# Nanobody design against a class I SAM-dependent methyltransferase

The target was a class I SAM-dependent methyltransferase from a Candidatus Woesearchaeota archaeon, possibly a single domain of it.

Target sequence: MTEIKSDSSEYWNNVYSQFHENTPIRDSVWNEEPTYFFVRLIPFLKHNGNKTIMDAGCGDGRNLRPFIESGFDVIGLDMSQYALGICKKLFANRENLKLINSQLESIPLPPKSVDVLICDHALTHIKDVNRVLDNFHVLLKDGGNALIEFTSHFDSTFGQGNKLSPNEFNQKGVYLRYDTPDDIYKMLHKFEILCFTSEHSTDPPHGPGYIRKERHAHHSYFVVARKRKPSTNK

Starting nanobody, numbered sequentially along the chain: QVQLVESGGGLVQPGGRLRLSCAASGFTGNIAFMQWYRQSPGTERELVAAIFMRSGTTDYGDSVKGRFTISRDNAKTTVYLEMNSLKPEDTATYYCSAFSGRRDYWGRGTQVTVSS

Predicted structure:
Amino acid sequence: MTEIKSDSSEYWNNVYSQFHENTPIRDSVWNEEPTYFFVRLIPFLKHNGNKTIMDAGCGDGRNLRPFIESGFDVIGLDMSQYALGICKKLFANRENLKLINSQLESIPLPPKSVDVLICDHALTHIKDVNRVLDNFHVLLKDGGNALIEFTSHFDSTFGQGNKLSPNEFNQKGVYLRYDTPDDIYKMLHKFEILCFTSEHSTDPPHGPGYIRKERHAHHSYFVVARKRKPSTNK
Amino acid sequence: QVQLVESGGGLVQPGGRLRLSCAASGFTGNIAFMQWYRQSPGTERELVAAIFMRSGTTDYGDSVKGRFTISRDNAKTTVYLEMNSLKPEDTATYYCSAFSGRRDYWGRGTQVTVSS
Repeated sequence: MTEIKSDSSEYWNNVYSQFHENTPIRDSVWNEEPTYFFVRLIPFLKHNGNKTIMDAGCGDGRNLRPFIESGFDVIGLDMSQYALGICKKLFANRENLKLINSQLESIPLPPKSVDVLICDHALTHIKDVNRVLDNFHVLLKDGGNALIEFTSHFDSTFGQGNKLSPNEFNQKGVYLRYDTPDDIYKMLHKFEILCFTSEHSTDPPHGPGYIRKERHAHHSYFVVARKRKPSTNK
Repeated sequence: QVQLVESGGGLVQPGGRLRLSCAASGFTGNIAFMQWYRQSPGTERELVAAIFMRSGTTDYGDSVKGRFTISRDNAKTTVYLEMNSLKPEDTATYYCSAFSGRRDYWGRGTQVTVSS
């Protein structure tokens, strides 16, 4: 049977290549600063003996640096080889970074391989989000933590483009899903939710790849979800 | 306006106990988590204890595990640090922090001195 290749990989490679071929590497497609919610949790993660962290859908690496600099063994995973090439250039001399070219739906790592998994602005592009969250659960060690962003129904981009369903849209060739808290609780039923908060933020104008010509507001939910430890008595 | 006010610091003998409080006010959104940090002159600020406000899940620095307990009262937006079996090495200024709405907020600190 012939393997079916993802058009999303070609799309994101084109986004990153157009942007970084024509702009300085410091002017990334998204946001040059790491997501502060994840950075602020680094002290908790270090004190619990966590060593291995994966950035699932790492893009051009904006969230990788604080974890690399904090001494974690970091895995950056993305479907775009071009984005990972940028990460390789940015972190060329770092022995504690491993890059994997893969889709979130089929991560080539053994079960219980990571202590912590972060996922930022990637799930909004995934139709089969439950498969991805099942993969995250499998990859985490028992008691491991997933730090996940979900793009909210209150995001400023909600409703733009071609409607596919009440919460799904195609915006200029990009699939987007927007989740409610109820959706998130159902999707995370295998996890213990330690923290559930919302944030709004403003991205600066960016292009040329994934073009946003003006400042725009995002609304997201951020969740800390723990993989339960096995019961020894049941 | 957002405020974090620590209280309960003081002078105590080795082996003694103290209870620190951090009262949070002026927050318009949820507080995701709160932490206690401490710092002695000439040292880096050290994480002492943390609590996720929704779940009540706690974490502790290695030097205080088994001796300190963090707890919360979400009705008052107050977090406590119960400090037992105090040692001279626990002498520091203790700071409360809260994370809400993409921002850190810090209190002014309260002094704890463990000395005979």

All structures and changes in binding described here were predicted by computer, and none was measured.

## The helical face around target Arg40

With Phe99→Asp in the binder's CDR3, the target was predicted to be engaged far more weakly than by the starting design. Phe99 had rested against target Tyr36, Phe37 and Arg40, whereas the mutant could not be placed reliably on the target. A short, charged side chain probably could not replace a ring among these aromatic residues, even with an arginine nearby. The mutation was dropped.

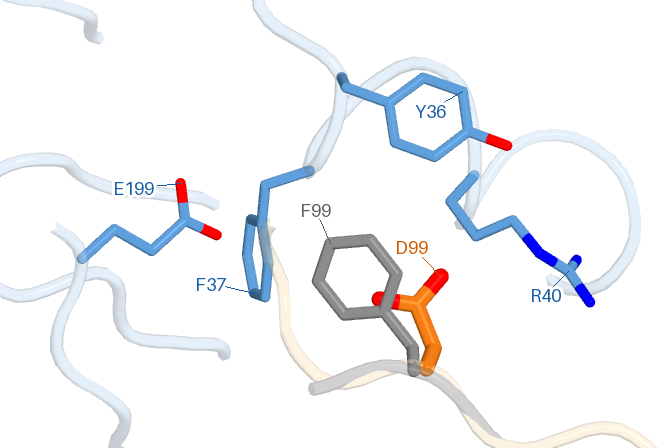
Phe99→Asp laid onto the earlier design's pose near target Tyr36, Phe37, Arg40 and Glu199, with the old side chain gray, the new one orange and target residues blue. In every panel, a dashed line is a polar contact in that particular model; the text goes by what most predictions agree on, which may be fewer bonds.

Phe33→His, in CDR1, likely made a far poorer binder than the working design, which was still the starting sequence. Phe33 had lain against target Arg40 and Leu41, and this mutant also lacked a trustworthy pose. Histidine is a smaller, more polar ring, which may have suited the nonpolar side chain of Leu41 poorly. Phe33 stayed.

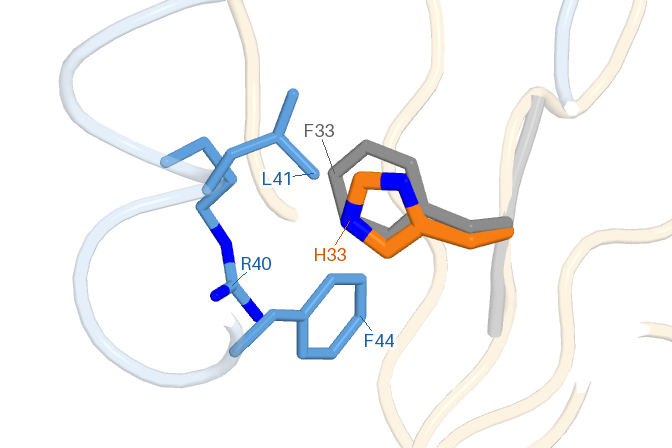
Phe33→His laid onto the earlier design's pose, with target Arg40, Leu41 and Phe44.

## CDR2, the Leu194 strand and the Phe44 helix

Ser55→Leu, in CDR2, was expected to weaken binding. The serine had sat against target Leu194, but the leucine mutant settled into no dependable pose. Pairing one leucine with another can look attractive, yet this position may have had room only for a small residue. The working design was unchanged.

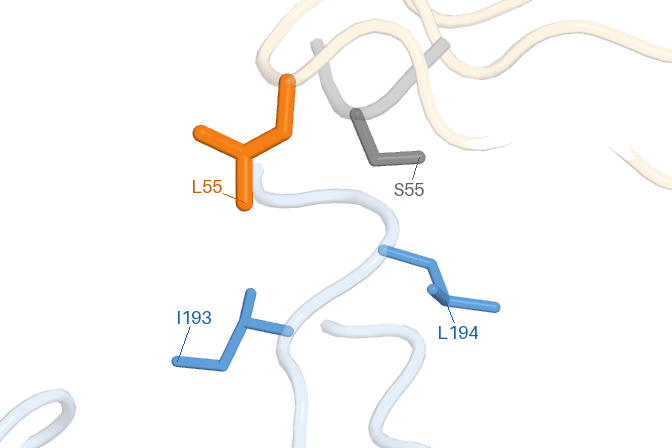
Ser55→Leu, with target Ile193 and Leu194.

Next came Asp59→Ser, also in CDR2, which helped predicted binding. The aspartate had formed a hydrogen bond with target Asn48. Serine preserved that bond and also nestled against target Phe44, suggesting that a small, neutral residue suited the edge of this aromatic ring better than a carboxylate did. This mutant became the working design.

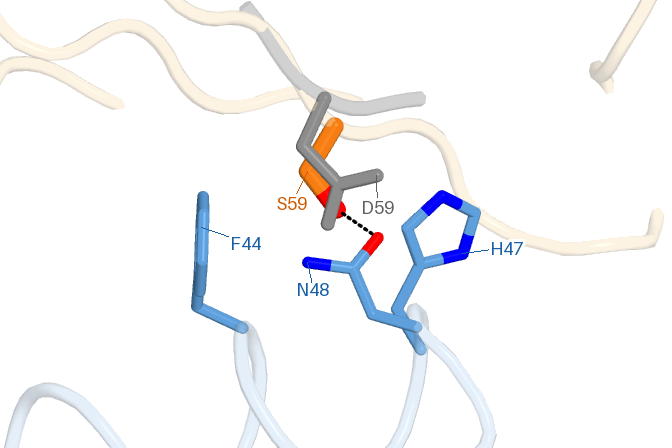
Asp59→Ser, with target Phe44, His47 and Asn48.

Per the model, Ser55→Met probably impaired recognition of the target severely. In the working design, Ser55 both touched target Leu194 and hydrogen-bonded to its backbone. Methionine lost that bond and only grazed target Ile193 and Leu194. A new hydrogen bond between binder Leu47 and target His47 did not compensate. The longer side chain seemed unable to sit as close to the strand, and serine was retained.

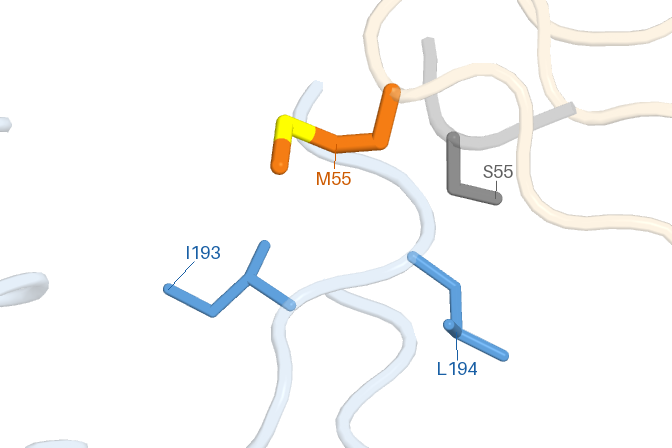
Ser55→Met, with target Ile193 and Leu194.

For the Phe52→Val mutant, the predicted strength of binding shrank sharply. Phe52, in CDR2, had occupied a hydrophobic patch made of target Leu41 and Phe44 on the helix and Leu194, Cys195 and Val224 on the strands. No reliable complex emerged with valine, which is also hydrophobic but was presumably too short to span the patch. The mutation was discarded.

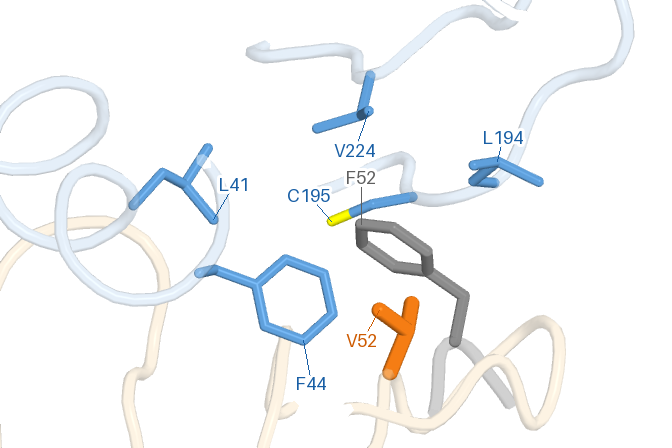
Phe52→Val, with target Leu41, Phe44, Leu194, Cys195 and Val224.

With Arg54→Phe in CDR2, the modelled binder engaged the target better than the working design did. Arginine had hydrogen-bonded to target Tyr185 and lain along Tyr185, Ile193, Leu194 and Cys195. Phenylalanine gave up Tyr185 and Cys195, kept Ile193 and Leu194, and reached target Phe196. Binder Ser55 also gained a backbone-to-backbone hydrogen bond with Leu194, and binder Leu47 bonded to target His47. The ring probably matched this largely nonpolar stretch better and may have helped seat the loop. Phe54 joined Ser59 in the working design.

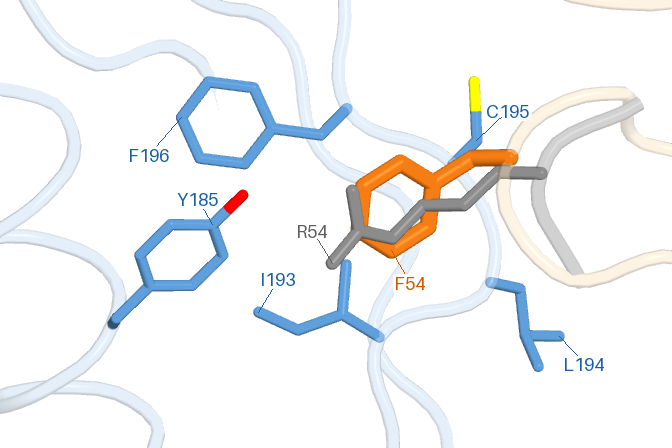
Arg54→Phe, with target Tyr185, Ile193, Leu194, Cys195 and Phe196.

## Target Glu199 and the CDR2 contact surface

Arg102→Asn, in CDR3, gave a binder predicted to be on par with the working design. Arginine had touched target Glu199 and Ser201 and formed a salt bridge with Glu199. Asparagine no longer reached Ser201 but stayed against Glu199 through a hydrogen bond. The charge pair therefore seemed to offer little over a neutral polar contact. With nothing gained, Arg102 remained.

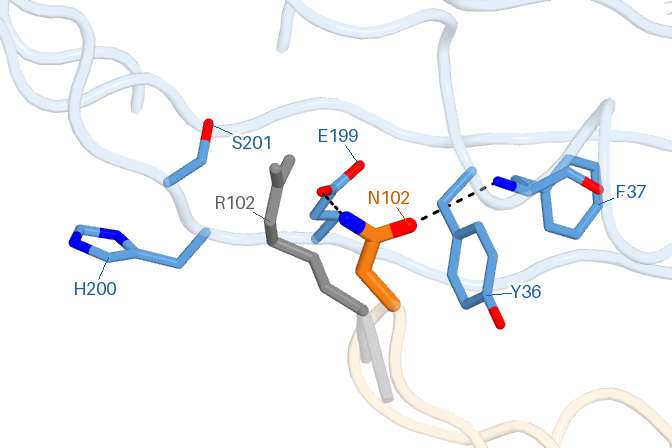
Arg102→Asn, with target Tyr36, Phe37, Glu199, His200 and Ser201.

Phe52→Trp was expected to weaken binding greatly. Tryptophan touched the same target residues as phenylalanine, but contacts disappeared elsewhere. Binder Ala32 left target Thr197, binder Leu47 left target Pro43, and binder Tyr37 lost its hydrogen bond to target Arg40. The larger ring may have propped the two proteins apart. Taken with the valine mutant, this suggested a patch closely sized to phenylalanine, which was kept.

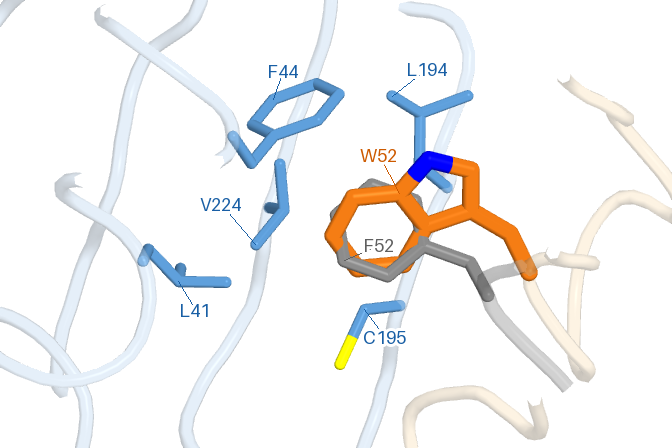
Phe52→Trp, with target Leu41, Phe44, Leu194, Cys195 and Val224.

The next mutation, Phe54→Val, hurt predicted binding. Where the ring had covered target Ile193, Leu194 and Phe196, valine merely brushed Leu194. Hydrophobic character alone was apparently insufficient without the reach and broad face of the ring. Phe54 stayed in the working design.

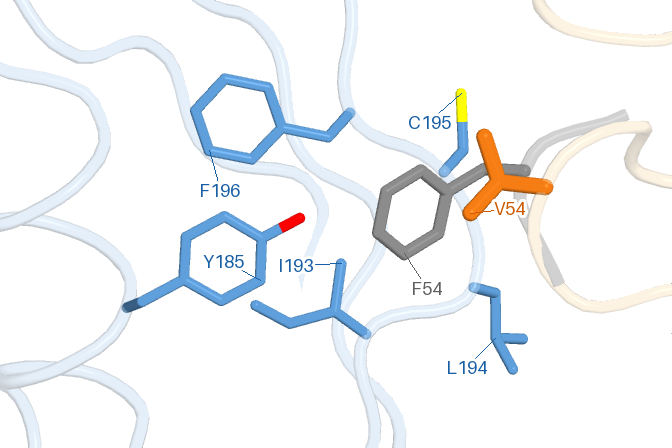
Phe54→Val, with target Tyr185, Ile193, Leu194, Cys195 and Phe196.

According to the model, Ser59→Ala probably left recognition of the target intact. Alanine still met target Phe44 but could not hydrogen-bond to Asn48, and the bond from binder Leu47 to target His47 also vanished. Neither bond appeared essential. The earlier gain at position 59 thus more likely came from putting a small, uncharged residue beside Phe44 than from the hydroxyl itself. Ser59 was retained.

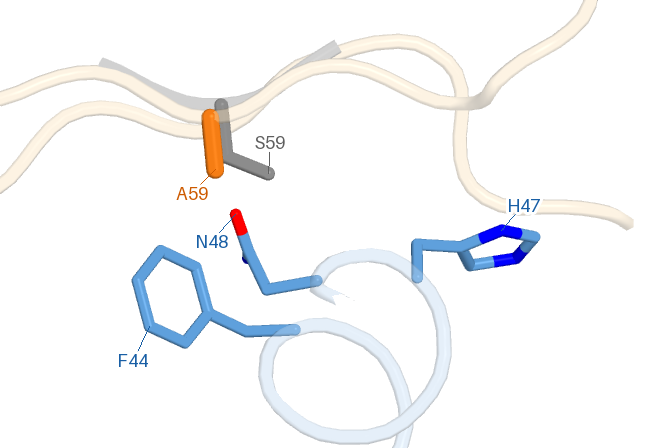
Ser59→Ala, with target Phe44, His47 and Asn48.

In the Ser55→Glu mutant, computed binding strength fell steeply. Glutamate still touched target Leu194 and formed a salt bridge with target Arg226, while binder Thr57 gained contacts with Phe44 and Arg226. However, the new carboxylate lay near the like charge of target Glu192, and the hydrogen bonds to the Leu194 backbone were gone. Binder Phe54 also came away from Leu194 and Phe196, and binder Leu47 lost its bond to His47. The poorer seating of the loop probably outweighed the salt bridge, and the mutation was not kept.

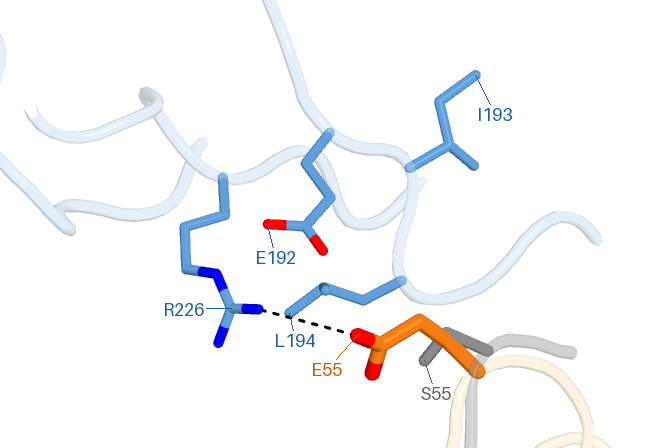
Ser55→Glu, with target Glu192, Ile193, Leu194 and Arg226.

## CDR3 and the target strand from Leu194 to Ser201

With Phe99→Tyr in place, the target was predicted to be bound better than by the working design. The ring kept its contacts with target Tyr36, Phe37 and Arg40 and now also touched Glu199. The added hydroxyl allowed hydrogen bonds to Glu199 and to the backbone of Phe37. Unlike aspartate, tyrosine supplied a polar group without sacrificing aromatic packing, which plausibly explained the gain. Tyr99 was carried forward with Phe54 and Ser59.

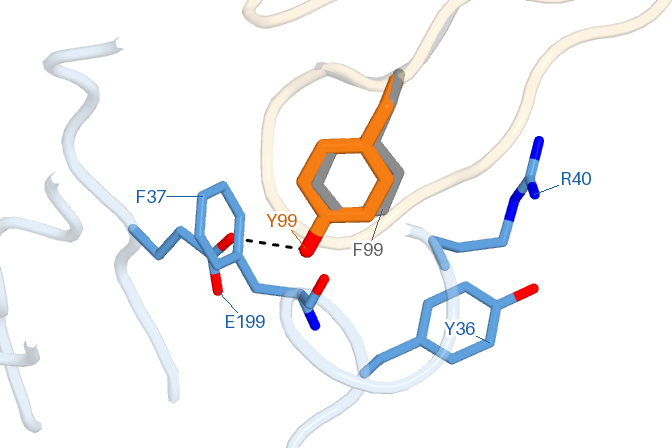
Phe99→Tyr, with target Tyr36, Phe37, Arg40 and Glu199.

Arg102→Lys likely produced a binder about equal to the working design. Arg102 by then lay against target Glu199 and Ser201 without a salt bridge, and lysine did the same. Binder Phe33 lost a contact with target Phe37 at no evident cost. As with asparagine, position 102 appeared tolerant of another polar residue, and arginine was left in place.

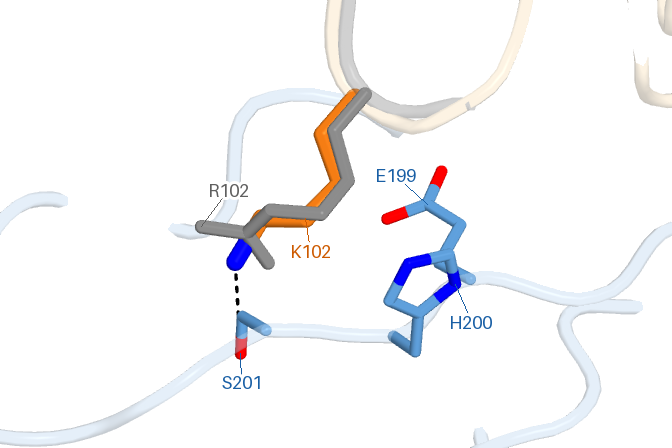
Arg102→Lys, with target Glu199, His200 and Ser201.

Ser55→Glu, this time made alongside Tyr99, was expected to weaken binding. Glutamate again touched target Leu194 and paired with Arg226 but gave up the hydrogen bonds to the Leu194 backbone. Binder Phe54 lost target Ile193 and Phe196, while new contacts from binder Thr57 to target Phe44 and from binder Lys65 to the His47 backbone did not make up the loss. No close approach to Glu192 appeared here, so charge repulsion was unlikely to be the whole explanation. Side-chain size was a more consistent one, since it also fitted leucine and methionine. Ser55 stayed.

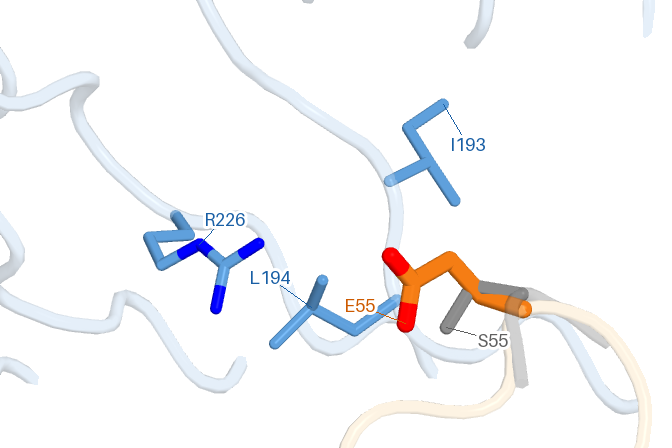
Ser55→Glu, with target Ile193, Leu194 and Arg226.

## What the predictions favored on this target

The best design combined Arg54→Phe, Asp59→Ser and Phe99→Tyr. It had a confidently modelled interface and was predicted to bind far better than the starting nanobody.

Final sequence: QVQLVESGGGLVQPGGRLRLSCAASGFTGNIAFMQWYRQSPGTERELVAAIFMFSGTTSYGDSVKGRFTISRDNAKTTVYLEMNSLKPEDTATYYCSAYSGRRDYWGRGTQVTVSS

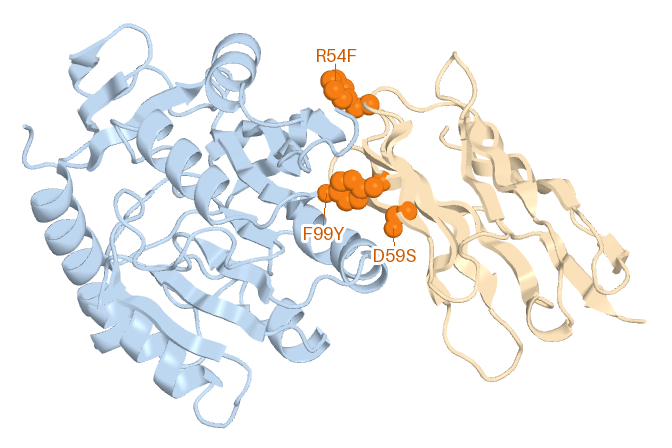
The whole final complex, with the target pale blue, the binder pale orange and the side chains that differ from the start as orange spheres.

The predictions favored an interface carried by well-fitted aromatic rings. The binder did best with Phe52 in the patch between helix and strands, Phe33 against target Arg40 and Leu41, and Phe54 over target Ile193, Leu194 and Phe196. At position 99, tyrosine was preferred, combining packing on the helix with hydrogen bonds to target Phe37 and Glu199. Binder Gln35, Tyr37, Ser97 and Asp104 surrounded target Arg40 with polar contacts in both the starting and final models, although none of them was mutated.

Small residues were favored beside the CDR2 rings: serine at position 55, close to the target's Leu194 backbone, and serine or alanine at position 59, next to target Phe44. Position 102 accepted arginine, lysine or asparagine about equally.

The predictions argued against shrinking or enlarging Phe52, shortening Phe54, replacing Phe33 with histidine, and placing aspartate at 59 or 99. They also disfavored every larger side chain tried at position 55, even one that gained a salt bridge.